# Tuning a minibinder against an Rpn family nuclease

The target is a Lachnospiraceae Rpn family recombination-promoting nuclease/putative transposase, possibly just one domain of it: MAMDEEGNLYDTEVQKEDTGNLPKRSRLYQGMIDTKLLEPGEVDFDRMNQVYVIMIAPFDLFGKGLYRYTFRMRCDEDPEMPLEDGAVRIFLNTRGKDRTGVPEELMELLHYIEHTTEEVSNSCKSGKIRELQSRIARIKSSEEIGVKYMQVWEEKIIETRRAREEGLAEGRAEGREYHLFTQVRRKIARGCSAAEIAEMLEEDLSHVQKMYDFLVTKMDETEEESWAAWSGLQG

The starting binder is a 70-residue miniprotein: EEFRRRESSSVARLLVDELADSLGIDPDNFRITVRFKGDEIFLTVESGDTTILIDIAFDEDNDLLSFLRQ

Modelled complex:
Amino acid sequence: MAMDEEGNLYDTEVQKEDTGNLPKRSRLYQGMIDTKLLEPGEVDFDRMNQVYVIMIAPFDLFGKGLYRYTFRMRCDEDPEMPLEDGAVRIFLNTRGKDRTGVPEELMELLHYIEHTTEEVSNSCKSGKIRELQSRIARIKSSEEIGVKYMQVWEEKIIETRRAREEGLAEGRAEGREYHLFTQVRRKIARGCSAAEIAEMLEEDLSHVQKMYDFLVTKMDETEEESWAAWSGLQG
Amino acid sequence: EEFRRRESSSVARLLVDELADSLGIDPDNFRITVRFKGDEIFLTVESGDTTILIDIAFDEDNDLLSFLRQ
């Protein structure tokens, strides 16, 4: 006997196992429904027309292999005579074996209730079961899209900020490189050596030398053409 | 949340409609109330002159019940 943290008292036999308690639970449910249908201090039997209590379980409570067991109050002295009080109890076994007299739609639905998958829905002849699966899939996809969209949007903001910062840094570096490139080109045109150019511009000789070696064979190109070729190589 | 609630109600309605049809029960213009107790889901269907209580006695690993519980 166990009690959960909310103070509910329960017995494992009552909750999940095939204990045979479902018949008594169905009687309790009937009583609870009847009580709710009638307001205190006022009785209107016309409002007690039809009450169904339907129990769906993944086991065969009665052991006859049926998918459906329907119970109505009957007269002991004449068993074919129902009371017709509007009370019906139906026990549905999702693992039934005897298909006799059972609508195919019911068997398909019970199987789908036990295994709610696209594969099972596709094996069903009923279009309503496929519509049910389609709506479930749509809701699941919508929830996944919403979460992924927020994550992607956040990642996009971070990536955009980084790209902007990198672009600004690259732009400043490219601008300095372009200016150096144009100065080296001008000094070559005036007959300066790579060493003289590096000293005059106070730049690293090895870098200036690479520019110089590139440019001395390209002085007949426009400044824009030679710069495009140089910047492409730096890549 | 509002989208989730509206669509979940639509799923419950389709389930009840198909179950009722397959059982030969023809409720008109019904209202569905969903309740949870432990691992079980209860669907109360009210239509003018008919009341249906459905107890789906599956554990929490059932995909449909897990979906409806959300």
């Amino acid at each position: 006997m166990a009690m959960d943290e909310e103070g509910n008292l329960y017995d494992t036999e009552v909750q999940k196992e095939d204990t045979g308690n479902l018949p008594k639970r169905s009687r309790l449910y009937q009583g609870m429904i009847d009580t709710k249908l009638l307001e205190p201090g006022e009785v209107d039997f016309d409002r007690m027309n039809q009450v169904y209590v339907i129990m769906i379980a993944p086991f065969d409570l009665f052991g006859k292999g049926l998918y459906r067991y329907t119970f109505r109050m009957r007269c002991d002295e004449d068993p074919e005579m129902p009371l017709e009080d509007g009370a019906v109890r139906i026990f549905l076994n999702t693992r039934g074996k005897d298909r006799t007299g059972v609508p195919e739609e019911l068997m398909e639905l019970l199987h789908y209730i036990e295994h709610t998958t696209e594969e099972v829905s596709n094996s069903c002849k009923s279009g309503k079961i496929r519509e049910l699966q389609s709506r479930i899939a749509r809701i699941k996809s919508s929830e996944e899209i919403g979460v992924k969209y927020m994550q992607v949007w956040e990642e996009k903001i971070i990536e955009t900020r980084r790209a902007r910062e990198e672009g600004l840094a690259e732009g400043r570096a490219e601008g300095r490189e372009y200016h150096l490139f144009t100065q080296v080109r001008r000094k070559i045109a005036r007959g300066c050596s790579a060493a003289e150019i590096a000293e005059m511009l106070e730049e690293d000789l090895s870098h200036v030398q690479k520019m110089y070696d590139f440019l001395v064979t390209k002085m007949d190109e426009t400044e824009e053409e030679s710069w495009a070729a140089w910047s492409g190589l730096q890549g | 949340e509002e989208f989730r609630r509206r669509e979940s109600s639509s799923v419950a309605r389709l389930l009840v409609d198909e179950l009722a049809d397959s059982l030969g029960i023809d409720p008109d213009n019904f209202r569905i109330t969903v309740r949870f107790k432990g691992d079980e889901i209860f669907l109360t269907v009210e239509s003018g002159d008919t009341t249906i209580l459905i107890d789906i006695a599956f554990d929490e690993d059932n995909d449909l019940l897990s979906f409806l519980r959300q």

The binder's third strand pairs with the target's sheet along Q50, Y52, I54 and I56, while its first helix lies across target helices bearing L106, L109, L132 and R135. Its second helix reaches target I113, I136 and I139.

Nothing here was measured: all structures and outcomes are computed. Each variant is built on the best design so far, called the reference. Changes always refer to the binder.

## T50G + I52T

T50G + I52T seems, in the model, to diminish affinity sharply. In the reference, both residues sit on the pairing strand and touch target Y52, with binder I52 also meeting target I54. The variant cannot be docked reliably. Glycine probably loosens the strand, while threonine offers less hydrophobic surface.

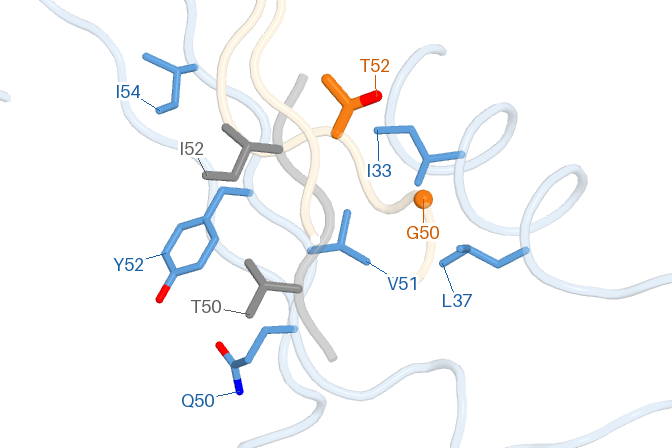
T50G + I52T overlaid on the reference pose near target Q50, Y52 and I54, with old side chains gray, new ones orange and target residues blue. Throughout, dashed lines are the polar contacts of just the one model drawn; only those that persist from model to model count as bonds in the text.

## D49N + F58K

Relative to the reference, D49N + F58K is predicted to bind far worse. Binder N49 keeps the backbone hydrogen bond to target Q50. Binder F58, in the loop after the strand, had nestled among target I56, P58 and I113, whereas lysine finds no lasting partner and the binder moves. Putting a charge into that hydrophobic niche is the likelier cause.

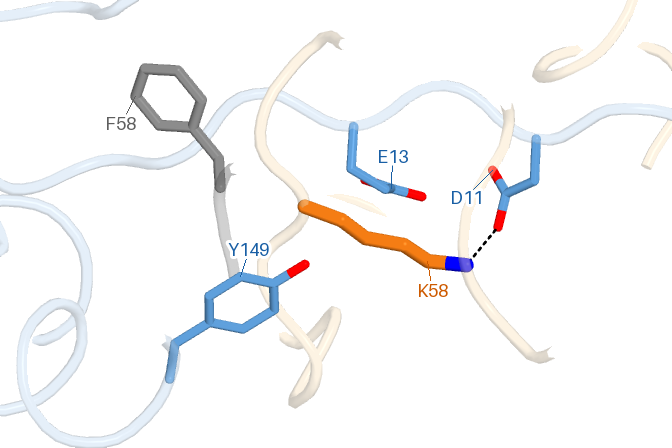
F58K near target D11, E13 and Y149, with the old binder overlaid on the new pose.

## E40D + T51S + L53F + A57E

Next to the reference, the E40D + T51S + L53F + A57E variant is expected to bind much worse. No dependable complex emerges. Aspartate shortens the side chain that reached target R25, serine drops a methyl group beside target I33, and the other changes add bulk and charge to the pairing strand. Their effects cannot be separated.

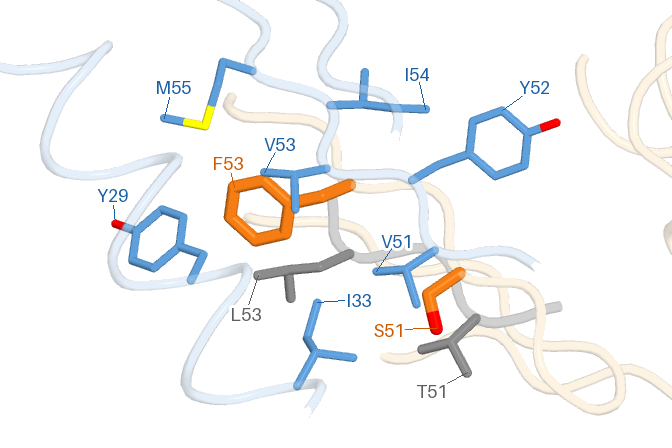
L53F and T51S overlaid on the reference pose near target Y29, I33 and Y52.

## V11Q + F42M

The predicted consequence of V11Q + F42M is greatly weakened binding. Binder V11, on the first helix, had rested against target L132 and I136, and binder F42, on the second strand, against target Y29. The variant's placement is uncertain, but a polar amide plausibly suits that aliphatic patch poorly, and losing the ring may add to the cost.

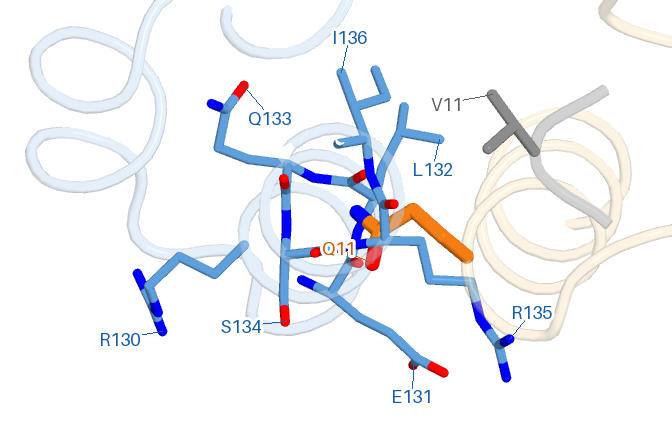
V11Q overlaid on the reference pose near target L132, R135 and I136.

## E18D + E40Q

With E18D + E40Q, predicted binding goes down steeply. Binder E18 had lain along target L109 and K128 and hydrogen-bonded to target S126, and aspartate brings its charge closer to the helix backbone. Glutamine at binder position 40 cannot make the salt bridge to target R25. Without a reliable pose, either change could be responsible.

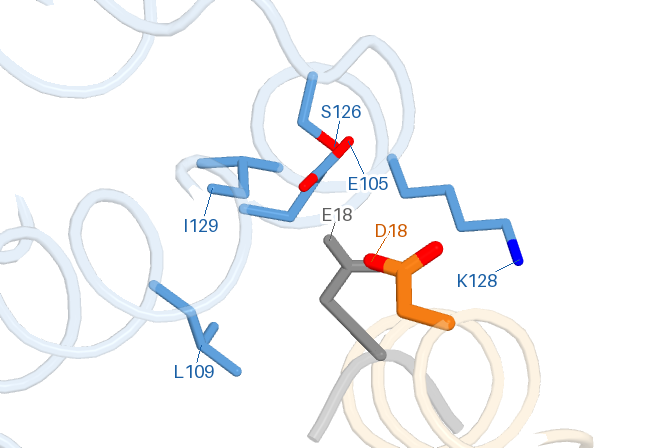
E18D overlaid on the reference pose near target L109, S126 and K128.

## E18H + L23V + I54A + A57M

E18H + L23V + I54A + A57M seems to leave predicted affinity about intact. In a shifted pose, histidine gives up the hydrogen bond to target S126 but reaches target E105 and I129. Valine trades target L92 and L106 for Y52 and I90. On the strand, alanine loses most of isoleucine's packing, while methionine adds contact with target L22 and M55. Gains and losses may cancel, and the reference stays.

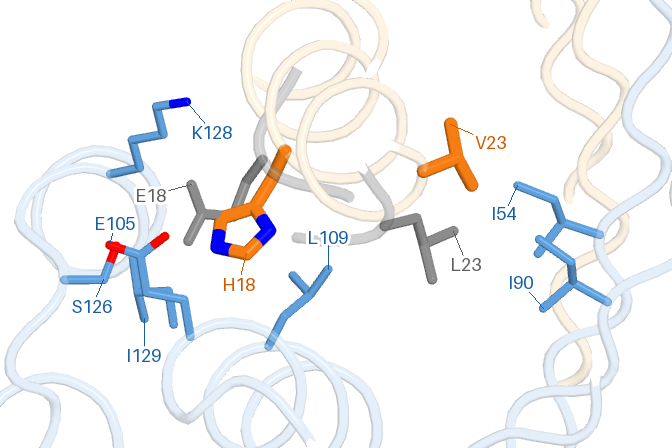
E18H and L23V among target I90, E105, L109, K128 and I129.

## V11L + E18S

Relative to the reference, V11L + E18S is modelled to bind about the same. The binder resettles, with leucine facing target I113 instead of L132 and I136, and serine touching target L106. Glutamate's hydrogen bond at binder position 18 again looks dispensable. Neither change is kept.

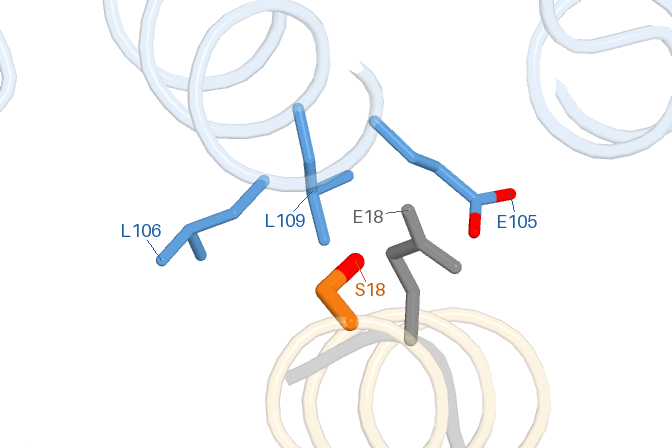
E18S near target E105, L106 and L109, with the old binder overlaid on the new pose.

## F3E + T50P + D63E + F67I

Next to the reference, F3E + T50P + D63E + F67I gives far poorer predicted binding. No trustworthy pose is found. Binder F3 and D63 had only grazed the target, and binder F67 had met target I136 and I139. Proline is my main suspect, since it lacks an amide hydrogen and would probably distort the start of the pairing strand.

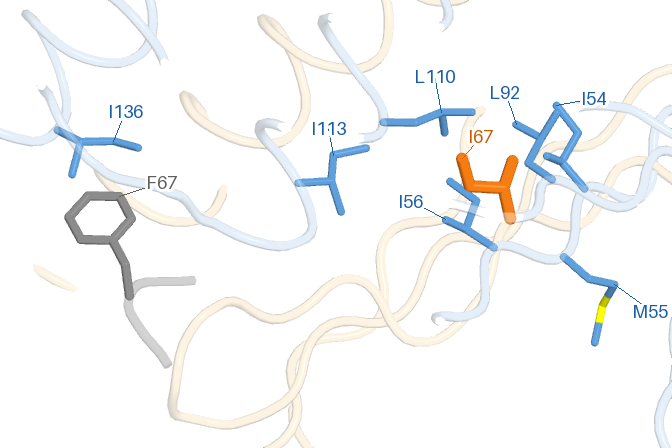
F67I overlaid on the reference pose near target I56, I113 and I136.

## E18I + L53F

The computed consequence of E18I + L53F is strengthened binding. Isoleucine fits among target L109, I129, E105 and K128, presumably using the aliphatic stems of the charged pair. Phenylalanine retains leucine's contacts with target Y29 and I33, offering them a broader surface, and the strand stays paired. The gain comes even though binder D21 loses its salt bridge to target K128 and approaches the like-charged target E105.

Both changes enter the new reference. Evidently L53F, also present in an earlier weak variant, is not harmful in every setting.

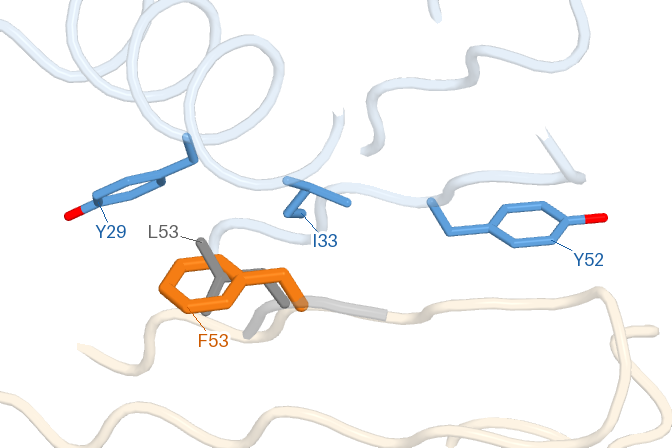
L53F beside target Y29, I33 and Y52.

## E7I + D49N + A57L + F67I

With E7I + D49N + A57L + F67I, expected binding goes up. Binder I7 gives up salt bridges to target R135 and R138 but stays against target I139, and binder N49 keeps aspartate's contacts. Binder L57 reaches target L22, which alanine could not, while binder I67 adds target K140 to its neighbors I136 and I139.

Better hydrophobic fit is a reasonable reading, though no single change can be credited. All four are carried forward. The return of D49N and F67I strengthens the suspicion that their earlier companions caused those losses.

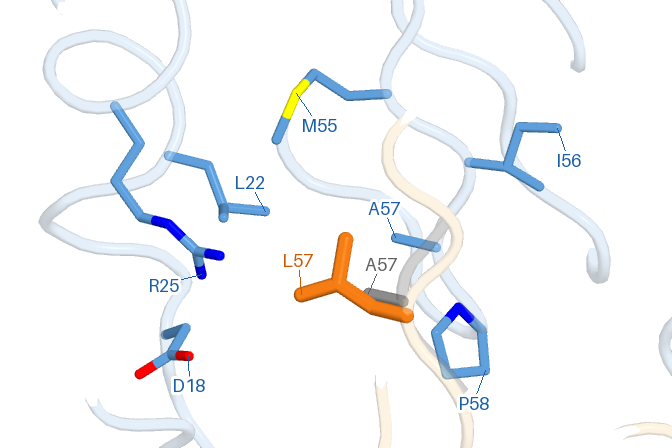
A57L near target L22, R25, M55 and I56.

## S10Y + F42M + F53V + D59V

S10Y + F42M + F53V + D59V seems to diminish modelled affinity. Tyrosine loses serine's hydrogen bonding to target R135, and valine at binder position 59 forfeits a salt bridge to target R95. In the altered pose, binder M42 touches target Y29, and binder V53 still meets target Y29 and I33 with a smaller surface. The lost polar links may explain the drop.

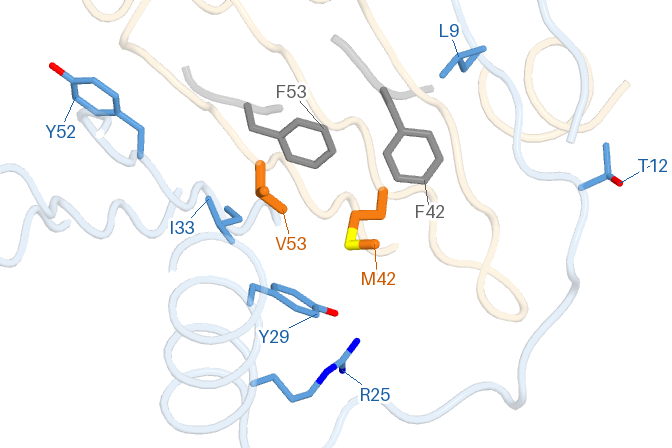
F53V and F42M near target R25, Y29 and I33.

## S8F + I18Y

Relative to the reference, S8F + I18Y is predicted to bind worse. Serine had brushed target I139, but phenylalanine finds no steady partner. Tyrosine hydrogen-bonds to target S126 yet leaves target K128 and I129, and the binder shifts, parting binder V11 from target I136. The ring may be too large for the spot that isoleucine fills.

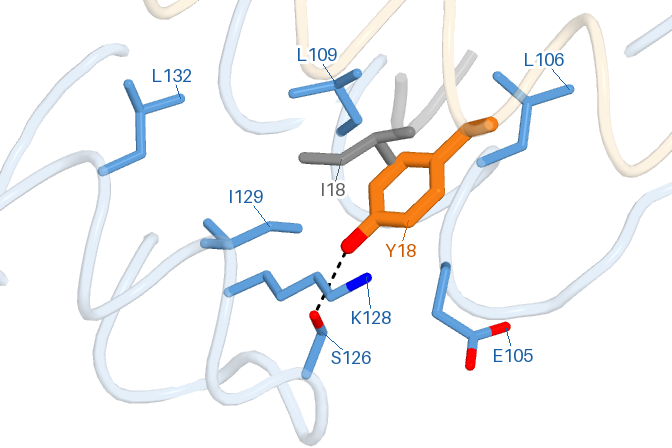
I18Y among target E105, L106, L109, S126 and K128.

## N49L + D59E

Next to the reference, the N49L + D59E variant is computed to bind about equally well. Leucine turns from target N49 to R47 and keeps the backbone bond to target Q50. Glutamate preserves both the salt bridge to target R95 and the unfavorable proximity to target E114. These loop positions appear to have some latitude, and the reference is unchanged.

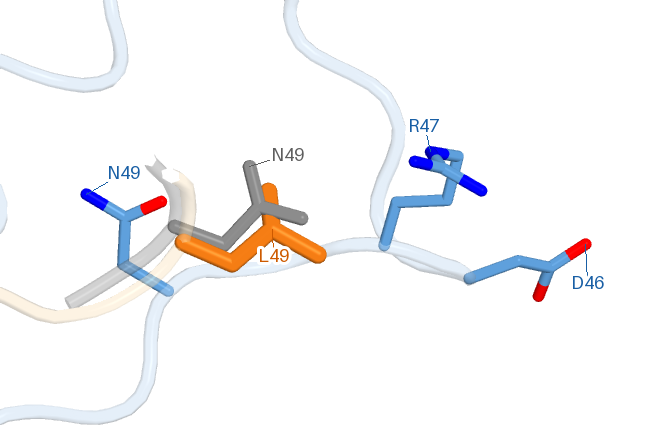
N49L near target D46, R47 and N49.

## L15Y + S22Y + E40Q + D63L

The expected consequence of L15Y + S22Y + E40Q + D63L is much weaker binding. Both tyrosines gain contacts, binder Y15 with target L109, I113 and L132, and binder Y22 with target P103 and E105. However, the binder moves and its S10 lets go of target R135. Glutamine loses the bridge to target R25, and binder L63 finds no partner. The added bulk may be prying the first helix out of place.

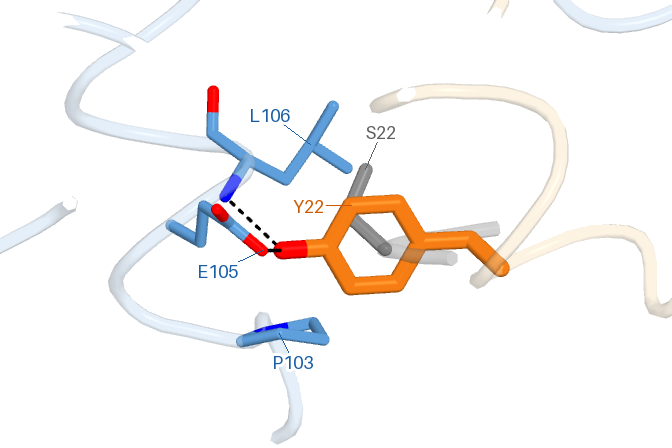
S22Y beside target P103, E105 and L106.

## E1W + I25T + F42Y + I52V

With E1W + I25T + F42Y + I52V, predicted binding falls a long way. Threonine loses the loop's hold on target Y52, valine meets target Y52 and I54 with one carbon fewer, and the binder is displaced. Binder position 1 stays clear of the target, and position 42 remains marginal. Thinner packing around target Y52 may contribute, but the contacts do not fully explain so large a loss.

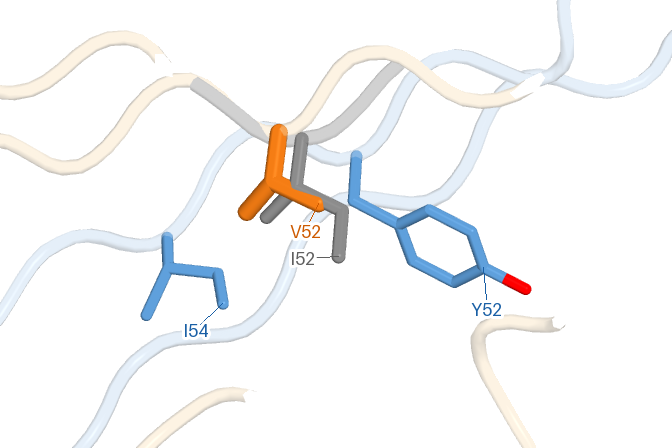
I52V beside target Y52 and I54.

## What this target wants

The best design carries E7I + E18I + D49N + L53F + A57L + F67I and is predicted to bind far better than the start, with a confidently modelled interface: EEFRRRISSSVARLLVDILADSLGIDPDNFRITVRFKGDEIFLTVESGNTTIFIDILFDEDNDLLSILRQ

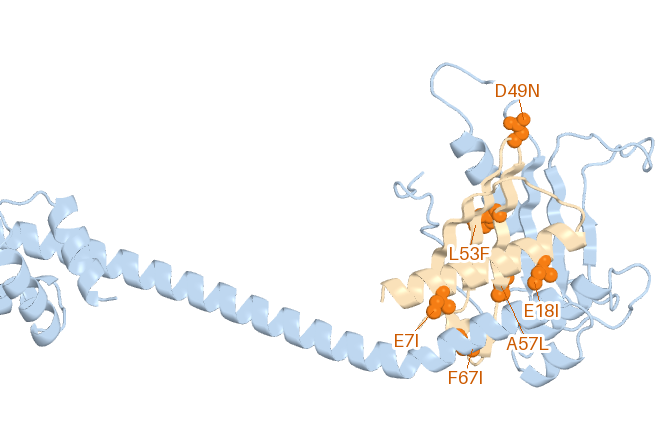
The final complex, with the target pale blue, the binder pale orange and side chains that differ from the start as orange spheres.

Because changes came in groups, the preferences at individual positions are inferences. The predictions favor an intact strand paired along target Q50 to I56. Binder T50 and I52 cover target Y52, helped by binder I25, while binder F53 lies against target Y29 and I33 and binder L57 reaches target L22. On the helices, they favor medium-sized aliphatic residues at binder positions 7, 11, 14, 18 and 67, facing target L109, I129, L132, I136 and I139.

The polar links worth keeping appear to be binder E40 and D55 to target R25, binder S10 to target R135, and an acid at binder position 59 to target R95. The predictions argue against glycine or proline at binder position 50, polar residues at 11, 25 or 52, lysine at 58, and tyrosines crowded along the first helix.